# Tuning a nanobody against a bacterial NUDIX hydrolase

Our target is a bacterial NUDIX hydrolase: MHAQPKLTVDAVVFDGEDRLLLIKRKSAPFKGYYALPGGFVEVGETVEQAACRELMEETGVTAKKPQLVGIYSAPGRDPRGHVVSIAFLMELTKATAKAGDDAAAAEFVTDWRSKQLAFDHNKIVSDAVALRRERRK

Our starting nanobody, numbered sequentially along its chain: QVQLQESGGGLVQAGGSLRLSCAASGSISGINMMTWYRQAPGKQREWVATMLFLGGKVYASSVEGRFTLSRDNAKNTVYLQMNSLKPEDTAVYYCNLVGGSQSYWGQGTQVTVSS

Co-folded model of the target and the binder:
């Protein structure tokens, strides 16, 4: 048996007011930090399906048209072990009228540029912003 | 291309202090994070502390309150100030740099805390 990296996804979702959808982590590492919604890819789904599923599970928000931001595969990006993330910029399809049943677990954050995010998520967001700007030209 | 050099290790009595440095040289396409790990004989490598992209600092519970990160961006160097050292802090300390899509590791510096 060969040891293998774990595969995850992360979702970058902006609303119409340029707020970024973030969650607060409940577990170490980075307990209490904001992070992008995301999680492990399950057997039997595509990475795009995983991004949509994790987004819904963690935030109650739905989105469509996942666009690849990048593949974040550097060893050490996750102190838990060798974890690869595939990040998607996604279009909000239904702004849930209110955060789910736990507002502290997920929110659209106005000042996301000044927030320290978990892992390498600030880099992921920076890359997504650059991609978003290129699409709007 | 990128080389990491740890320094500042050594032998110290319990209750003492050491300051580790991790200096990066070469071409780096942006730093996402710099992390200290340690590995004691017969144990798995353990996460110690991480300096994050915007300067955030995160510590393992075993060192929080005793270890402090700082950095000098002009020198591309991250420091780990280790105070109130205990024998269980004895390990080889490694730094890791994630920059852009790349990950770099130093060769490590030995810290030995005698009782």
């Amino acid at each position: 048996m060969h040891a293998q990296p774990k595969l995850t996804v992360d979702a970058v979702v902006f609303d119409g007011e340029d707020r970024l959808l973030l969650i607060k982590r409940k577990s170490a590492p980075f307990k209490g930090y904001y992070a992008l919604p995301g999680g492990f890819v399950e057997v039997g789904e595509t990475v795009e399906q995983a991004a949509c599923r994790e987004l819904m599970e963690e935030t109650g928000v739905t989105a469509k048209k996942p666009q690849l931001v990048g593949i974040y595969s550097a060893p050490g990006r996750d102190p838990r072990g060798h974890v690869v993330s595939i990040a998607f910029l996604m279009e909000l399809t239904k702004a849930t009228a209110k955060a789910g049943d736990d507002a502290a677990a997920a929110e659209f954050v106005t000042d996301w540029r000044s927030k320290q995010l978990a892992f390498d998520h600030n880099k992921i967001v920076s890359d997504a912003v650059a991609l978003r700007r290129e699409r709007r030209k | 291309q990128v080389q990491l050099q740890e320094s500042g290790g050594g032998l110290v009595q319990a209750g003492g202090s050491l300051r580790l440095s991790c200096a990066a040289s070469g071409s780096i396409s942006g730093i996402n994070m710099m992390t200290w790990y340690r590995q004691a004989p017969g144990k798995q490598r353990e996460w110690v502390a991480t300096m994050l992209f915007l300067g955030g600092k995160v510590y393992a519970s075993s060192v929080e309150g005793r270890f402090t990160l700082s950095r000098d961006n002009a020198k591309n160097t991250v420091y780990l100030q280790m105070n109130s050292l205990k024998p269980e802090d004895t390990a080889v300390y490694y730094c890791n740099l994630v920059g852009g899509s790349q990950s770099y590791w130093g060769q490590g510096t030995q810290v030995t805390v005698s009782s």

Every structure and outcome here reflects a computer model's view of the interface, and none is a laboratory measurement.

## CDR2 and its CDR1 neighbors

We begin with L52D, in the binder's CDR2, where the leucine rests against the target's F30, Y33 and Q116. This variant is a far poorer predicted binder, and the starting design remains our baseline. The model cannot place the variant reliably, so we have no contacts to read. Plausibly, a charged group that favors water is costly to bury beside aromatic rings.

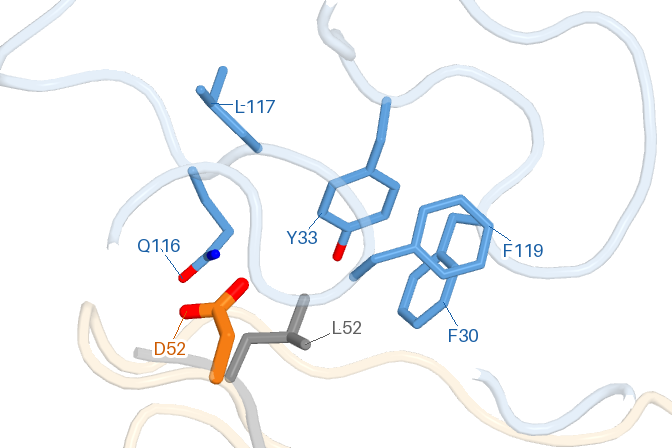
L52D, overlaid on the earlier design's pose near target F30, Y33 and Q116, with the old side chain gray, the new one orange and target residues blue. Here and below, any dashes link polar atoms that lie close in one sampled model; the text goes by what most predictions agree on, which may be fewer bonds.

Now consider N32D in CDR1. The asparagine lies against the target's D120 and K123. With aspartate we have a better predicted binder, and it becomes the baseline. The new side chain only grazes those residues, so close contact here seems dispensable, though the contacts do not explain the gain.

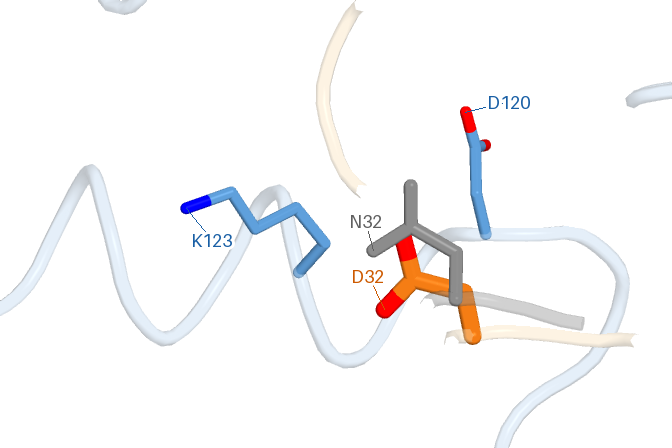
N32D beside target D120 and K123.

Back in CDR2, L54F replaces a leucine that touches target Q116 and N122 and makes a backbone hydrogen bond with Q116. Predicted binding is essentially unchanged, so we keep leucine. Phenylalanine preserves those interactions and also reaches target S114 and K115. Notice that touching more of the target need not bring a benefit.

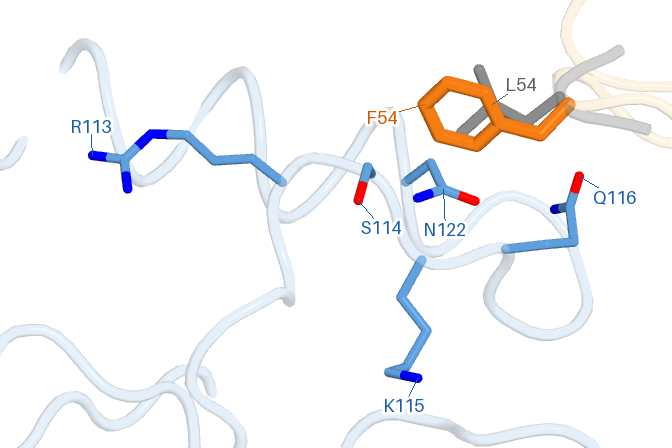
L54F with target S114, K115, Q116 and N122.

L52H returns us to the leucine that meets target F30, Y33 and Q116. The result is a poorer predicted binder, and L52 stays. Histidine still touches F30 and Q116, and it hydrogen bonds to Q116 and the backbone of target L117 and F119. However, it loses Y33, while the binder's L54 loses its hydrogen bond and M33 and V98 give up some packing. Taken with aspartate, this suggests that the site prefers a nonpolar side chain, even over new hydrogen bonds.

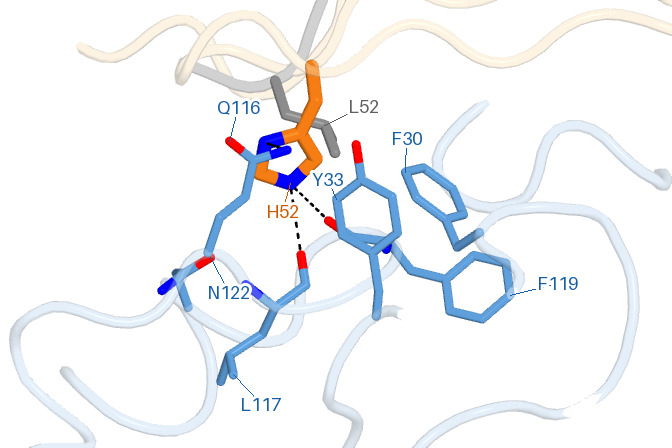
L52H among target F30, Y33, Q116, L117 and F119.

With M33F, we change a CDR1 methionine nestled against target R77, F119 and D120. This is a much poorer predicted binder, and we leave it behind. No dependable pose emerges. Both side chains are hydrophobic, so the likely issue is shape: methionine can bend into a space that a rigid ring may not fit.

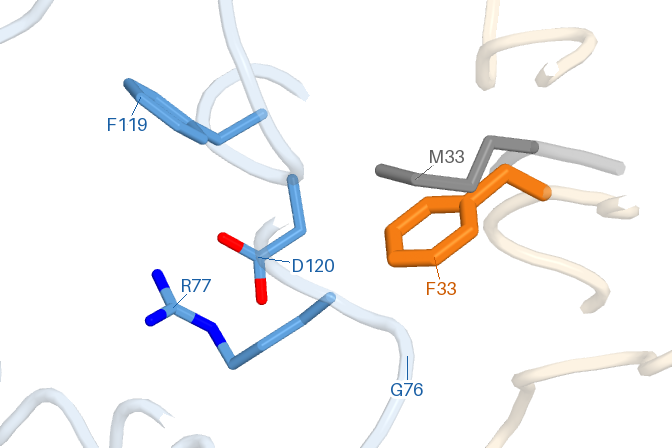
M33F near target G76, R77, F119 and D120.

## Around the target's A74 loop and K123 helix

In CDR3, S103Y replaces a serine that touches target A74 and P75 and hydrogen bonds to the P75 backbone. The variant is a comparable predicted binder, and the baseline holds. Tyrosine keeps only the contact with P75. Perhaps laying a ring against proline makes up for the lost hydrogen bond.

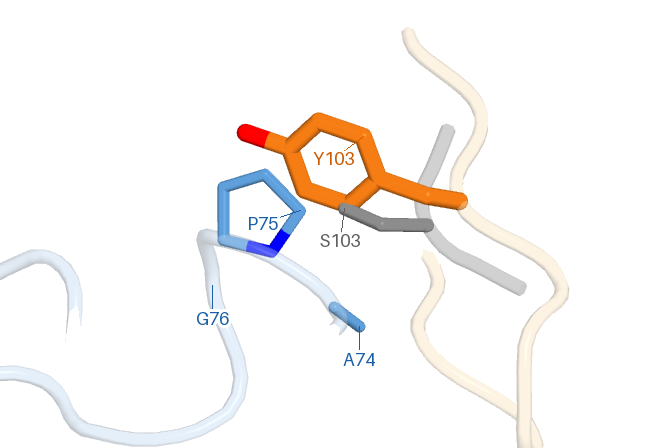
S103Y alongside target A74, P75 and G76.

D32Y revisits the CDR1 aspartate that just brushes target D120 and K123. Here we get a better predicted binder, which we adopt as the baseline. The tyrosine makes no consistent contact with the target. Instead, its neighbor I31 settles onto target N122 and K123, while the binder's M33 lets go of D120. Position 32 may therefore act indirectly, by influencing how CDR1 presents its other side chains.

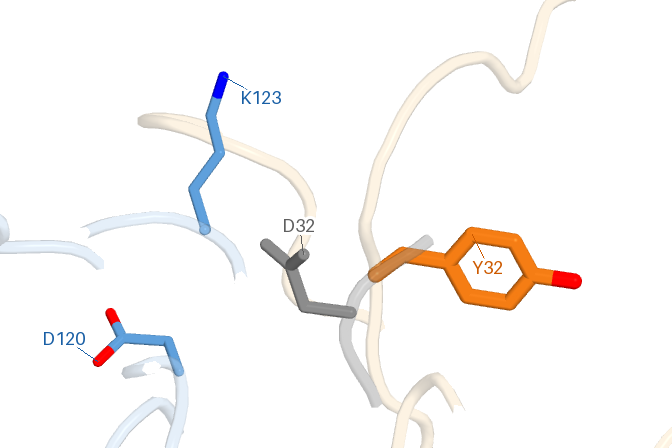
D32Y near target D120 and K123.

Further along the binder comes T35L, at a threonine that scarcely reaches target G76. It proves a far poorer predicted binder, so threonine remains. Leucine does pack against G76, and the binder's Y32 and M33 pick up contacts around target D120. But I31 leaves the N122–K123 helix, and framework residue W47 loses target P29. The extra bulk probably nudges the binder out of a better fit.

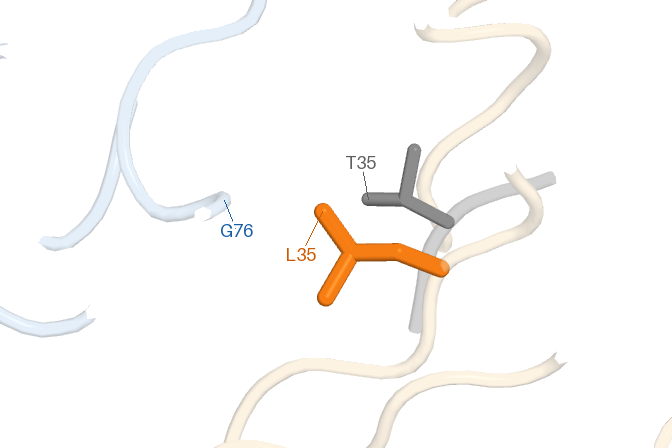
T35L facing target G76.

## The CDR2 edge and the CDR3 tip

K57H changes a CDR2 lysine that makes a backbone hydrogen bond with target Y33. As a predicted binder, this variant is about level with the baseline, and we retain lysine. Histidine only skims Y33, but the binder's F53 gains a backbone hydrogen bond with target Q116. The two changes may roughly cancel.

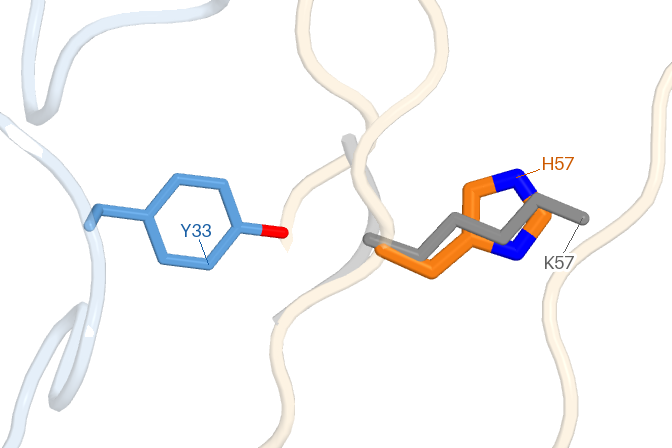
K57H next to target Y33.

At the tip of CDR3, S101N replaces a serine in only faint contact with target A74. Asparagine gives a better predicted binder and joins the baseline. It hydrogen bonds to the backbone of target I71 and S73, and the binder's M33 regains D120. The longer side chain, whose amide can both donate and accept hydrogen bonds, seems to reach backbone groups that serine cannot.

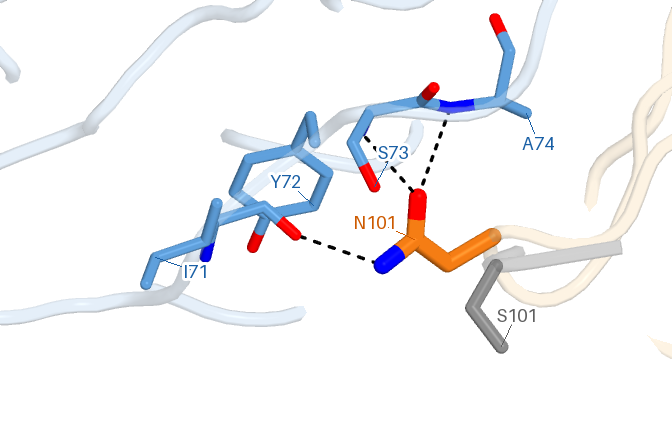
S101N along target I71, Y72, S73 and A74.

Next is V58D, at a CDR2 valine that sits against target F30 and Y33. This one is a poorer predicted binder, and we set it aside. The nanobody takes a different pose, with D58 forming a salt bridge to target R133. That pairing apparently fails to compensate for leaving the original arrangement.

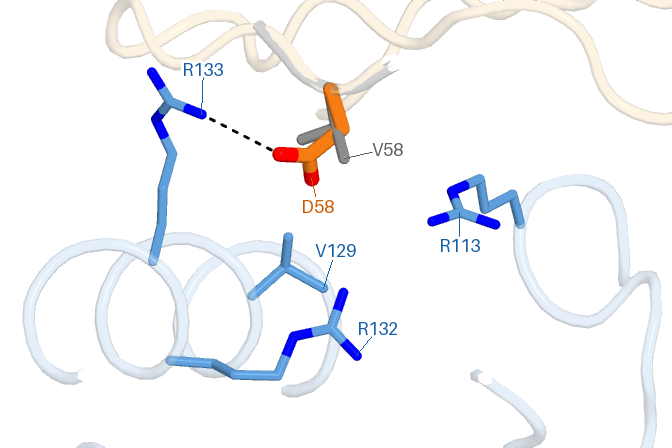
V58D with target R113, V129, R132 and R133, with the old binder superimposed on the variant's pose.

G100D puts an aspartate in CDR3, where glycine makes only glancing contact with target K123. The variant is a poorer predicted binder than the baseline, so glycine stays. D100 forms a salt bridge with K123, which looks attractive on paper. We can infer that it does not repay the cost, perhaps of stripping water from the charges or of restricting a loop that needs glycine's flexibility.

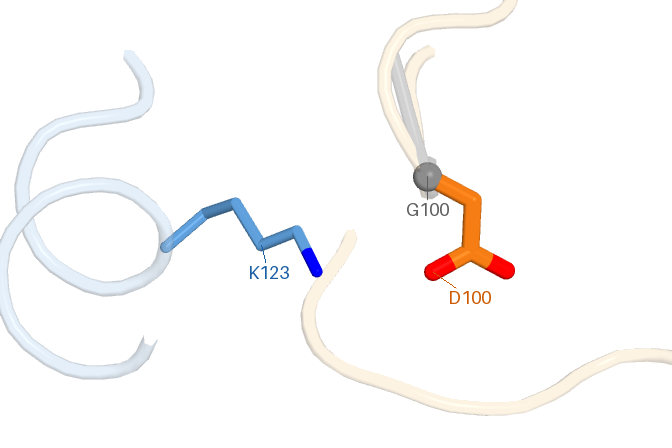
G100D beside target K123.

## The target's F30 and G76 patches

Now we make two replacements together, G30D/V58D. The binder's G30, in CDR1, has no lasting contact with the target, while V58 leans on target F30 and Y33. The pair makes a better predicted binder, and both enter the baseline. D30 has no steady partner either, but D58 now packs against target P29 and F30 and hydrogen bonds to the F30 backbone. The binder's T50 gains target F30 and F53 gains N122, while L52 loses Y33.

Remember that V58D alone is unfavorable on the same background. D30 may help keep the binder in a pose where D58 is useful, though the contacts do not show how. Without G30D on its own, we cannot say whether the gain needs both.

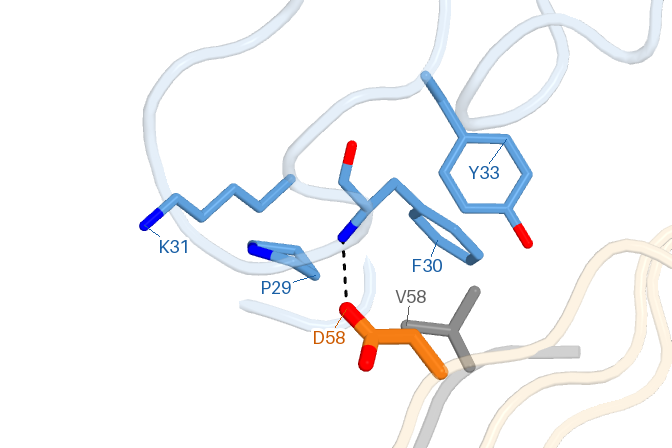
V58D, as part of G30D/V58D, with target P29, F30, K31 and Y33.

V98P alters a CDR3 valine lying across target A74, G76 and R77. We get a much poorer predicted binder and keep valine. Proline holds on to G76 and R77 but loses A74, as does the binder's S103. I31 also comes off the N122–K123 helix, while Y32 picks up target K123. Proline constrains the backbone and lacks an amide hydrogen, so it may distort the base of CDR3 and shift the neighboring loop.

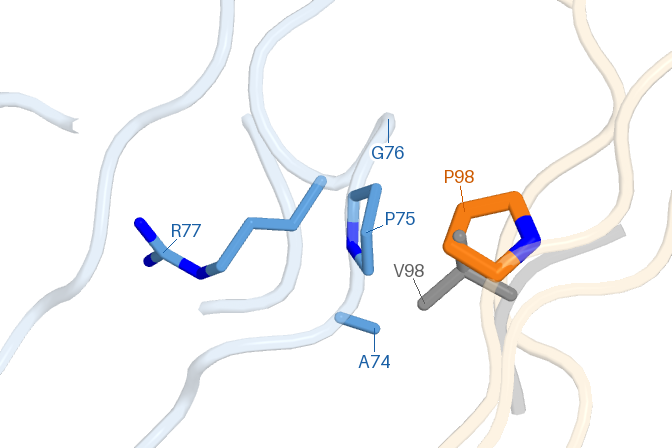
V98P against target A74, P75, G76 and R77.

L54E/D58P changes two CDR2 residues. L54 provides packing and a backbone hydrogen bond at target Q116, and D58 engages target P29 and F30. Together, the replacements yield a far poorer predicted binder, and neither is kept. E54 still touches Q116 but without the hydrogen bond. P58 meets target F30 and Y33, giving up P29 and the bond to the F30 backbone. The binder's I31 and T50 lose their contacts too. The new charge, the constrained backbone or both could be responsible, and we cannot separate them.

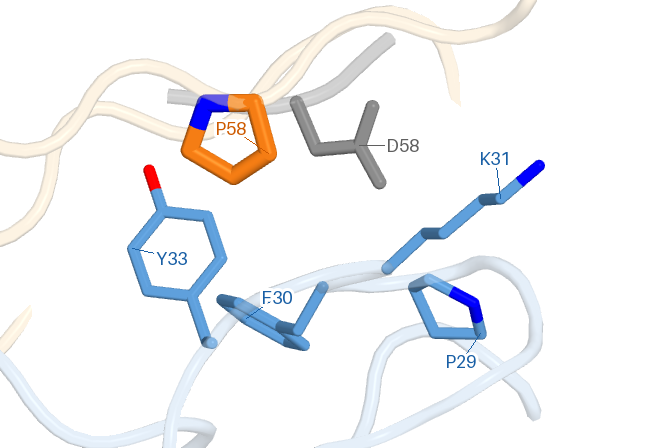
D58P, as part of L54E/D58P, with target P29, F30, K31 and Y33.

## What this target asks of a binder

Our best design carries G30D/N32Y/V58D/S101N. It is a far better predicted binder than the starting nanobody, with a confidently modelled interface.

Its sequence is: QVQLQESGGGLVQAGGSLRLSCAASGSISDIYMMTWYRQAPGKQREWVATMLFLGGKDYASSVEGRFTLSRDNAKNTVYLQMNSLKPEDTAVYYCNLVGGNQSYWGQGTQVTVSS

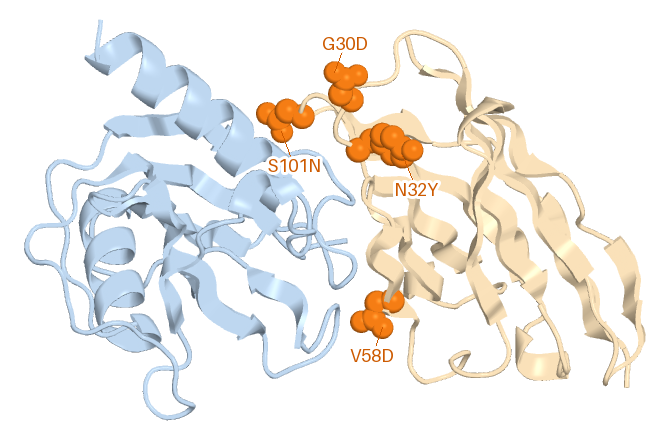
The final complex, with the target pale blue, the binder pale orange and the side chains that differ from the start shown as orange spheres.

The predictions favor a core of well-fitted nonpolar side chains on the binder: leucine at 52 against target F30 and Q116, flexible methionine at 33 against R77, F119 and D120, and valine at 98 across A74, G76 and R77. Binder position 54 accepts leucine or phenylalanine, both preserving the backbone hydrogen bond with Q116. The binder's I31 and F53 cover the N122–K123 helix, while W47 and T50 meet the P29–F30 loop.

Around that core, the predictions favor polar side chains that reach the target's backbone: N101 for I71 and S73, and D58 for F30, the latter only when accompanied by D30. Tyrosine is preferred at binder position 32 despite having no steady contact, and positions 57 and 103 offer some latitude.

They argue against polar or charged residues at binder position 52, a rigid ring at 33, extra bulk at 35, proline at 98 and the L54E/D58P pair. They also caution against valuing a salt bridge for its own sake, since those to target K123 and R133 both come with poorer predicted binding.